The starting design was an 84-residue minibinder that lay with two helices against a surface, made mostly of loops, on a Knr4/Smi1-like domain-containing protein from Bacteroidota. All structures and all gains or losses in binding described here were computed, and none was checked by experiment.

Target sequence: MIHLRIDKIKEKWASENIKLSPPATRKAIKVFEEIIDFHFSDDFKEFYLNLDGFADWDWTKNMFSIWPLARILEEYHNENDKSFIVFADYMINAHHIGFVKGKNGIFKNTDEMPVKIANTFSEAIFLIHIDADILY

Starting design: SRPYAQMAPVLEEALAAVDANMKKSHIILLIALDALLKNLKDEDKRQQAREFKKEAEAVNADDPGNADKLKEVIEKVIELAKQL

In silico complex, binder last:
């Protein structure tokens, strides 16, 4: 299991002038889980208890964006397919990264079927941090 | 910040990497073109992006002999991105 160094990742994002949203609360995460009928992993919850995604419409130098809970929910409601829960994108929404209900792991959206890119949320964040080829 | 302005440096990095990793540079080019077509409202710019997408799709990234052609298409998309 990959241990995510949240402090180091926040330093990198700060060096890129990315404004991070204040931490979410456990109550907000619980309400969110109830609305979408999904249980987030402990590492997802730990991450969002430290920061609630990117505060503005902003992307890293490599064009990834990590979504605040409010945006995750808004996009969930806008999609007809409720099985894919998006928490990040690449290149101005060209690709989405998220959970698929009923499946383990983290997936990137493709034209046909979501493709698994990581076993855990923390691994997915780490892959984004190092700009890993599997994200493409 | 302005997301289209951020696209050009990413494409410049992909351009520099063509000889070392042609497949990845090709994928990034295709993804950038999909982003332009999804988000642009200016029809002249959208038509340019459609033409460049056809050129990009014609590149066989498995063939190293296509490296110069791939670089040319990436350069065109960089110039388009800088206008946005």
């Amino acid at each position: 299991m990959i241990h995510l160094r949240i402090d180091k990742i926040k330093e990198k994002w700060a060096s890129e002038n990315i404004k991070l949203s204040p931490p979410a609360t456990r109550k907000a995460i619980k309400v969110f889980e109830e609305i979408i009928d999904f249980h987030f992993s402990d590492d997802f919850k730990e991450f969002y208890l430290n920061l609630d995604g990117f505060a503005d419409w902003d992307w890293t130098k490599n064009m990834f964006s990590i979504w605040p809970l409010a945006r995750i929910l808004e996009e969930y409601h806008n999609e007809n397919d409720k099985s894919f829960i998006v928490f990040a994108d690449y290149m101005i929404n060209a690709h989405h990264i998220g959970f698929v209900k009923g499946k383990n792991g983290i997936f990137k959206n493709t034209d046909e079927m979501p493709v698994k890119i990581a076993n855990t949320f923390s691994e997915a964040i780490f892959l984004i941090h190092i700009d890993a080829d599997i994200l493409y | 910040s302005r997301p289209y302005a951020q696209m050009a440096p990413v494409l410049e990095e992909a351009l520099a990497a063509v000889d070392a990793n042609m497949k990845k540079s090709h994928i990034i080019l295709l993804i950038a073109l999909d982003a332009l077509l999804k988000n642009l409202k200016d029809e002249d710019k959208r038509q340019q992006a459609r033409e460049f997408k056809k050129e990009a799709e014609a590149v066989n990234a498995d063939d190293p002999g296509n490296a110069d052609k791939l670089k040319e298409v990436i350069e065109k998309v960089i110039e388009l991105a800088k206008q946005l």

On binder helix 1, Pro3, Tyr4, Gln6, Met7 and Val10 covered the target's Trp59, Asn62, Met63, Met91 and Ile92. On helix 2, Ile31, Ala32 and Ala35 gathered around target Met91, while Lys24, Ile27 and Ile28 met target Tyr136. Polar contacts flanked these nonpolar ones: binder Lys24 formed salt bridges with target Asp131 and Asp133, and binder Lys38 and Asn39 hydrogen-bonded to the target backbone at Asn93 and Ile92, respectively.

## Variant 1: Q6R and P9E

Both mutations lay in helix 1. Gln6 had hydrogen-bonded to the backbone of target Trp59 and rested against Met63, whereas Pro9 had no lasting contact with the target. Predicted binding was greatly improved, and this variant became the incumbent, the design on which further mutations were made.

Arg6 kept the Trp59 bond, added one to the backbone of target Glu16 and lay against Thr60. Binder Arg2 also gained a bond to the backbone of target Asn17. Since Glu9 found no steady partner, arginine's reach may explain the gain, but the two mutations were not separated.

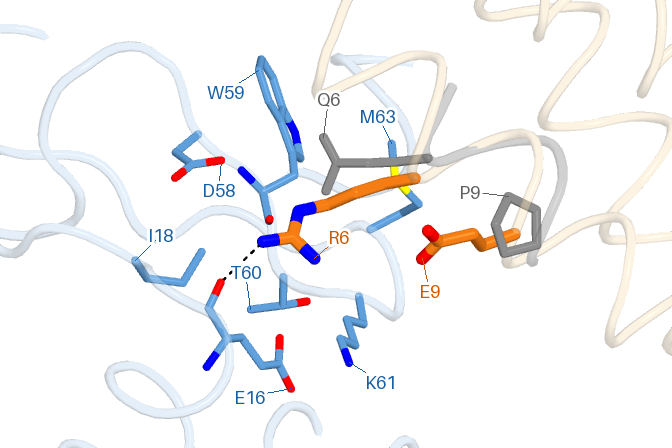
Q6R and P9E, with old side chains in gray, new ones in orange and target residues, including Glu16, Trp59, Thr60 and Met63, in blue. These views use one predicted model apiece and draw its polar contacts as dashes; a bond that most other predictions lack is treated as absent in the text.

## Variant 2: A32L

Ala32, on helix 2, sat against target Met91. Replacing it with leucine sharply reduced predicted binding. The complex could not be modelled reliably, so the new contacts were unknown. Most likely the close approach to Met91 left too little room for the larger side chain.

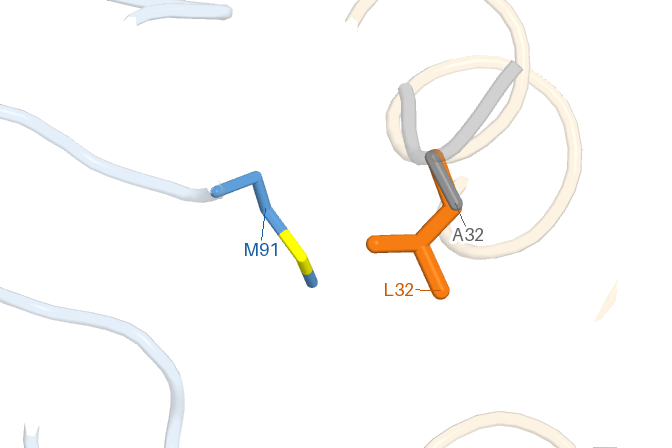
A32L beside target Met91.

## Variant 3: R2G and R6H

In the incumbent, Arg2 formed a salt bridge with target Asp58 and bonded to the backbone of Glu16 and Asn17, while Arg6 bonded to the target backbone at Glu16 and Trp59. With both arginines replaced, predicted binding was reduced.

Gly2 only grazed target Trp59, although His6 made hydrogen bonds to Trp59 and the backbone of Thr60 and Lys61. Losing positive charge near Asp58 may have been costly, as may glycine's tendency to loosen a helix.

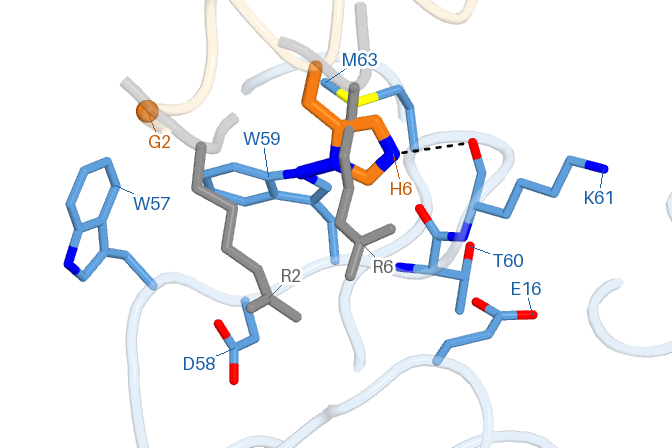
R2G and R6H with target Glu16, Asp58, Trp59, Thr60 and Lys61.

## Variant 4: R6K

Lysine took the place of Arg6, which had touched target Thr60 and bonded to the backbone of Glu16 and Trp59. This improved predicted binding, and the variant became the incumbent.

Lys6 retained the Trp59 bond and formed a salt bridge with target Asp58. That pairing apparently outweighed the loss of the bonds that binder positions 2 and 6 had made to Glu16. Side chains of the same charge can thus find different partners.

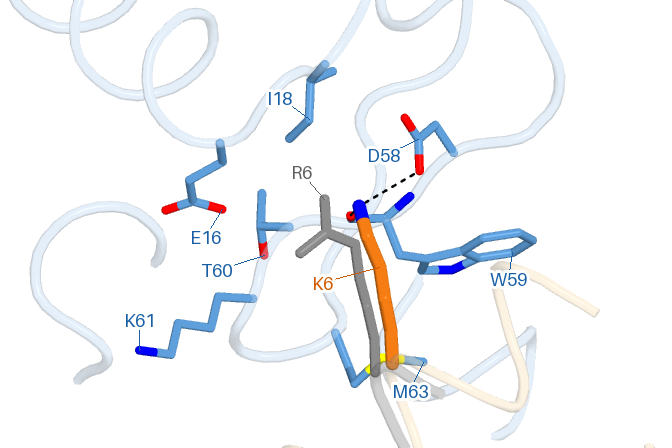
R6K with target Glu16, Asp58, Trp59 and Thr60.

## Variant 5: I31T

Ile31, on helix 2, contacted target Tyr90, Met91 and His95. Predicted binding was essentially unchanged with threonine there, and the incumbent stayed. Thr31 met the same residues, suggesting that a smaller side chain, also branched at its beta carbon, could serve despite its hydroxyl group.

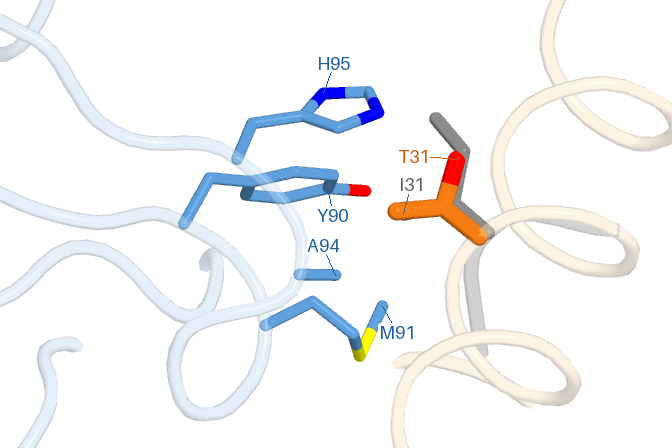
I31T with target Tyr90, Met91 and His95.

## Variant 6: P3W and K38Y

Pro3 of helix 1 lay against target Trp59 and Ile92, and Lys38 of helix 2 bonded to the backbone of target Asn93. Mutating both left predicted binding greatly reduced.

Trp3 kept proline's partners and reached target Trp57 as well. Tyr38 still touched Asn93 but lacked the hydrogen bond, and binder Arg2 lost its bond to target Asn17. The lost bonds or the added bulk could have been responsible, and neither mutation could be singled out.

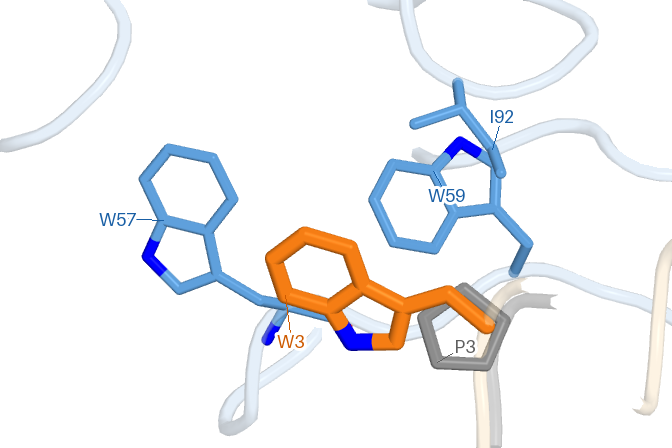
P3W with target Trp57, Trp59 and Ile92.

## Variant 7: E13Q and K24I

Binder Glu13 formed a salt bridge with target Lys61. Binder Lys24 paired with target Asp131 and Asp133 and leaned on Tyr136. Exchanging them for glutamine and isoleucine caused a large reduction in predicted binding.

Gln13 merely brushed target Asn62, and Ile24 held no persistent contact. The missing salt bridges were the likely cause, though this variant could not apportion the loss between the two sites.

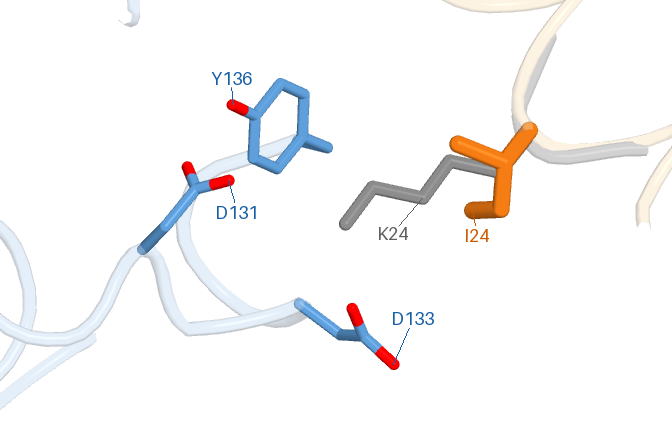
K24I with target Asp131, Asp133 and Tyr136.

## Variant 8: I28L

Ile28, which rested against target Tyr136 from helix 2, was changed to its isomer leucine. Predicted binding was strongly reduced.

Leu28 still touched Tyr136, but binder Lys24 lost both that contact and its salt bridge to target Asp131. A new bond from binder Lys38 to the backbone of target Ala94 did not compensate. Moving the side chain's branch point probably disturbed the fit around Tyr136 enough to dislodge the lysine one helical turn away.

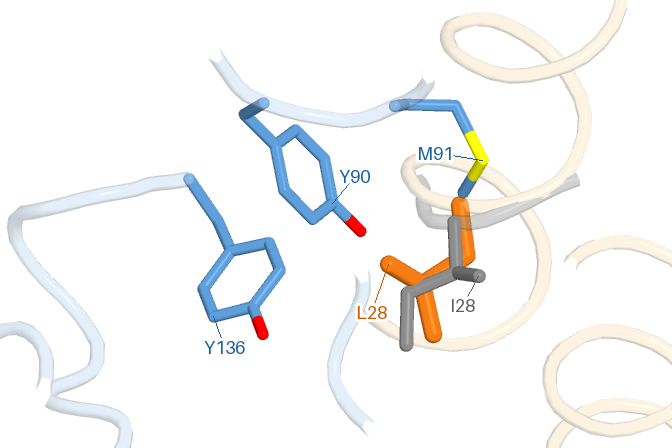
I28L with target Tyr90, Met91 and Tyr136.

## Variant 9: E13R and I31V

This variant reversed the charge of Glu13, the partner of target Lys61, and shortened Ile31, which met target Tyr90, Met91 and His95. Predicted binding was about the same, and neither mutation was kept.

Val31 preserved isoleucine's contacts, and binder Ile27 regained contact with target Tyr136. Arg13 bonded to the backbone of Lys61 while bringing like charges close together, so favorable and unfavorable effects may have cancelled.

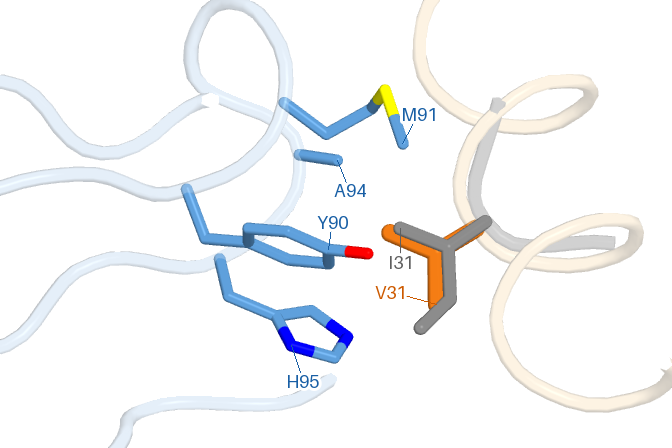
I31V with target Tyr90, Met91 and His95.

## Variant 10: V10N

Val10, on helix 1, touched target Met63. Asparagine in its place improved predicted binding and was carried forward in the new incumbent.

Asn10 stayed against Met63 and added a hydrogen bond to the backbone of target Lys61, although binder Arg2 lost its bond to target Asn17. The amide probably helped by satisfying an exposed backbone group in the loop, which valine's side chain cannot do.

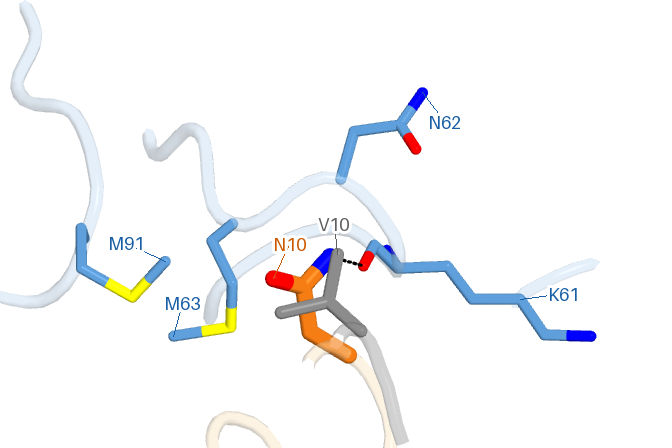
V10N with target Lys61, Asn62 and Met63.

## Variant 11: K6N

Lys6 paired with target Asp58, bonded to the backbone of Trp59 and lay along Met63. When it became asparagine, predicted binding was reduced.

Asn6 kept only the Trp59 bond, while binder Arg2 recovered its bond to target Asn17. The short, neutral side chain apparently supplied neither lysine's charge pairing nor its nonpolar contact.

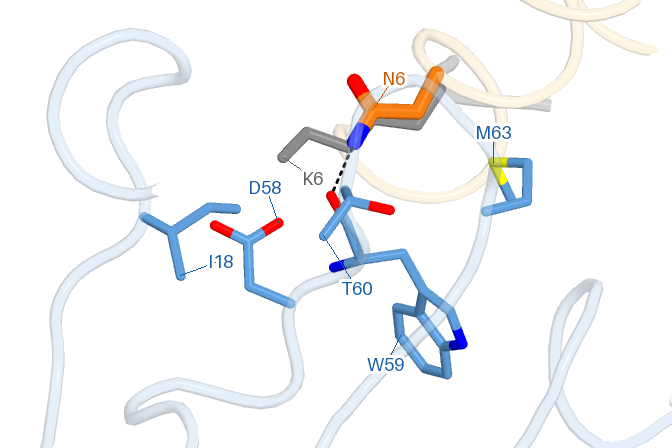
K6N with target Asp58, Trp59 and Met63.

## Variant 12: R2K and K6F

Arg2 and Lys6 each formed a salt bridge with target Asp58, and Lys6 also engaged Trp59 and Met63. Together, the mutations reduced predicted binding by a wide margin.

Lys2 maintained its salt bridge, while Phe6 lay against Trp59 and Met63 without polar bonds. The rigid ring may have fitted poorly, or lysine may have been an inadequate substitute at position 2. The contacts did not settle which.

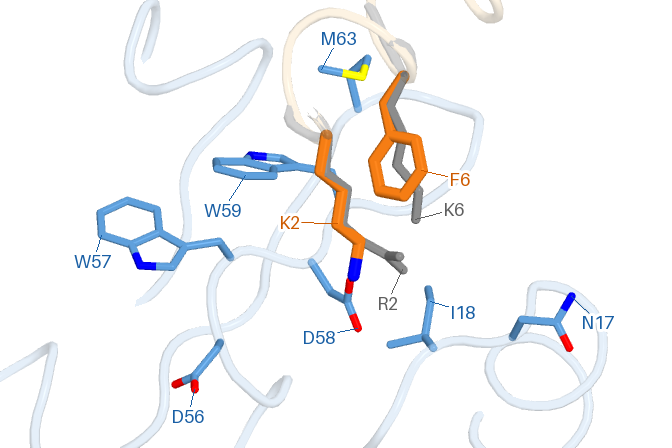
R2K and K6F with target Asp58, Trp59 and Met63.

## Variant 13: R2H and N10V

Histidine replaced Arg2, a salt-bridge partner of target Asp58, and valine returned in place of Asn10, which had bonded to the backbone of target Lys61. The result was reduced predicted binding.

His2 made a hydrogen bond to Asp58 instead of a salt bridge. Val10 touched target Met63 and Met91 without the Lys61 bond, and binder Met7 lost contact with target Ile92. Undoing V10N plausibly contributed, leaving the cost of R2H uncertain.

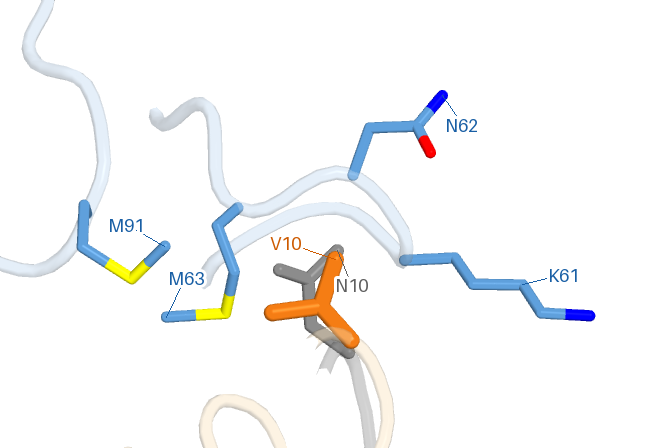
N10V with target Lys61, Met63 and Met91.

## Variant 14: K6L

Lys6, with its contacts to target Asp58, Trp59 and Met63, was mutated to leucine. Predicted binding held roughly steady, and the incumbent kept its lysine.

Leu6 nestled against Trp59 and Met63 with no salt bridge or hydrogen bond, and binder Met7 drew away from target Ile92. Nonpolar contact could apparently stand in for the polar bonds, so a positive charge was not essential at position 6.

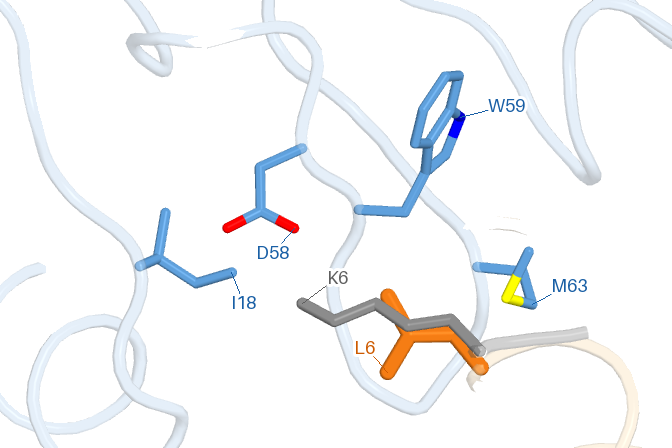
K6L with target Asp58, Trp59 and Met63.

## Variant 15: N10E

Asn10 bonded to the backbone of target Lys61 and touched Met63. Glutamate at this position reduced predicted binding.

Glu10 bonded to target Asn62 and Tyr90 instead, and binder Met7 lost its contact with target Ile92. A carboxylate cannot donate a hydrogen bond as an amide can, and is costly to remove from water, which may explain why the new bonds fell short.

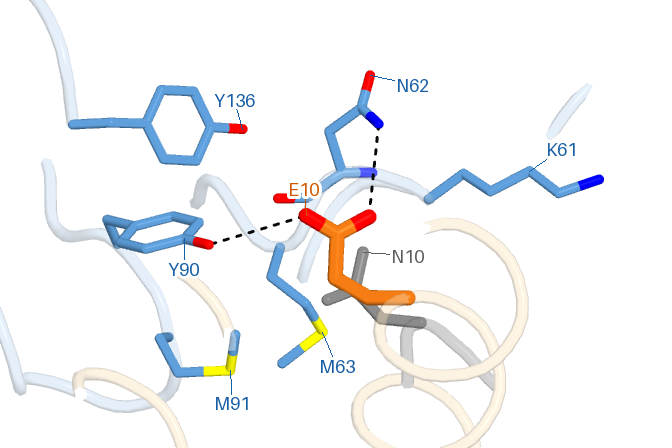
N10E with target Lys61, Asn62, Met63 and Tyr90.

## Variant 16: Y4F

This mutation removed the hydroxyl from Tyr4, which lay against target Ile92. It left predicted binding effectively unchanged and was not retained. Phe4 made the same contact, so the ring seemed sufficient for it.

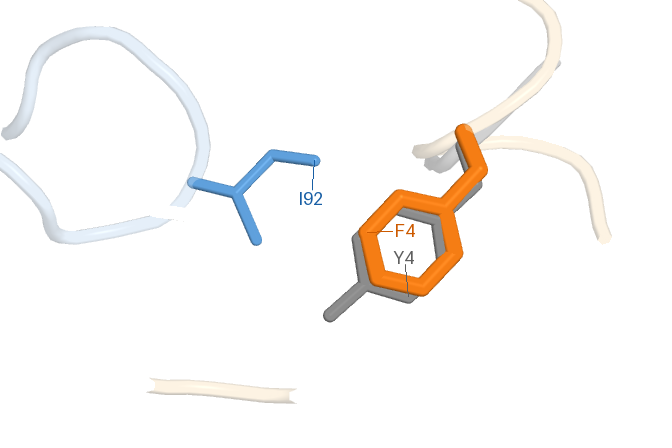
Y4F beside target Ile92.

## Variant 17: N39D

Asn39, on helix 2, hydrogen-bonded to the backbone of target Ile92. With aspartate there, predicted binding showed little change, and the incumbent stood.

Asp39 had no stable partner, but binder Lys38 gained a bond to the backbone of target Ala94. Either the original bond mattered little or the new one offset its loss.

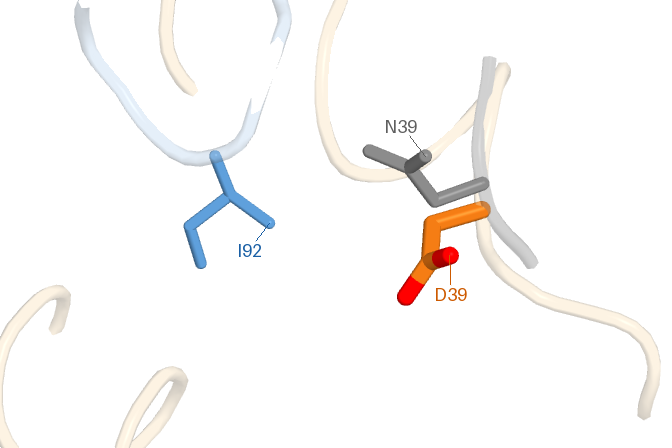
N39D beside target Ile92.

## Variant 18: E13N

In this incumbent, Glu13 made only marginal contact with target Lys61. Predicted binding was much the same after its mutation to asparagine, which was not adopted. Asn13 did not engage the target consistently, and there had probably been little to lose.

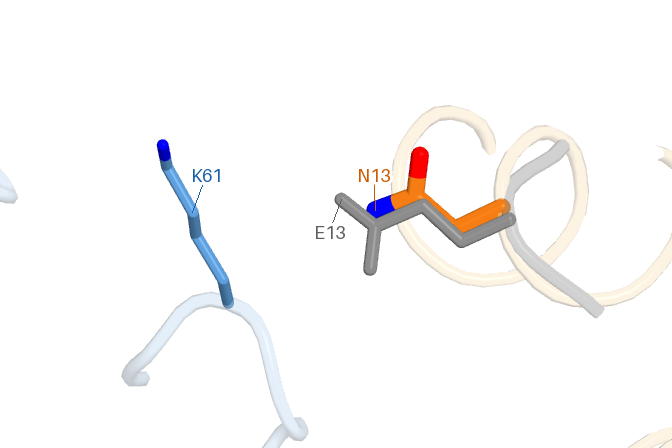
E13N with target Lys61.

## Variant 19: E13Q

Glu13, lightly touching target Lys61, was changed to its neutral counterpart glutamine. Predicted binding was again about unchanged, and the incumbent remained.

Gln13 likewise just skimmed Lys61. This pointed to K24I as the main source of the loss in variant 7, although Glu13 had formed a salt bridge in that earlier background and might have mattered more there.

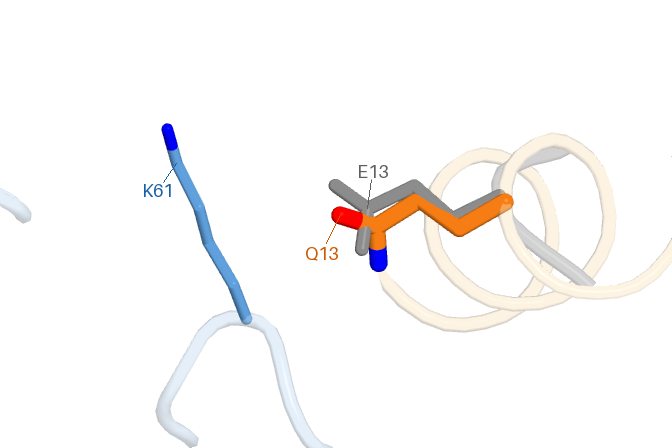
E13Q with target Lys61.

## The final design

The best design overall was variant 10, which differed from the start by Q6K, P9E and V10N. Its predicted binding was greatly improved over the starting design, and its interface was modelled with confidence.

Final sequence: SRPYAKMAENLEEALAAVDANMKKSHIILLIALDALLKNLKDEDKRQQAREFKKEAEAVNADDPGNADKLKEVIEKVIELAKQL

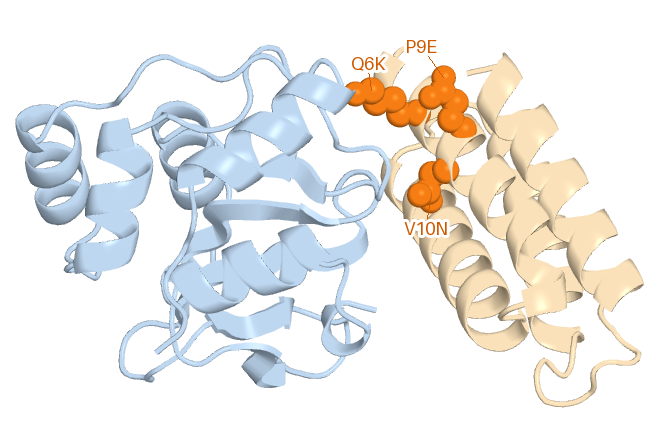
The final complex, with the target in pale blue, the binder in pale orange and side chains that differ from the start as orange spheres.

## What the predictions favored

On helix 1, the predictions favored side chains that engaged the target loop from Asp58 to Met63. Binder Arg2 and Lys6 paired with Asp58, and Lys6 and Asn10 bonded to the loop's backbone while touching Met63. At position 6, lysine did better than arginine or asparagine, and leucine did about as well as lysine. At position 10, a small neutral amide was preferred to valine or glutamate. Pro3, an aromatic ring at position 4 and Met7 covered target Trp59, Met91 and Ile92.

On helix 2, they favored a small residue at position 32 against target Met91, isoleucine at 28 against target Tyr136 and, probably, lysine at 24 beside target Asp131. Position 31 tolerated smaller beta-branched residues, and positions 13 and 39 accepted the polar replacements tried.

The clearest things to avoid were leucine at binder position 28 or 32, and the pairs P3W with K38Y, R2K with K6F, and E13Q with K24I. Every variant that replaced Arg2 also reduced predicted binding, though always alongside a second mutation.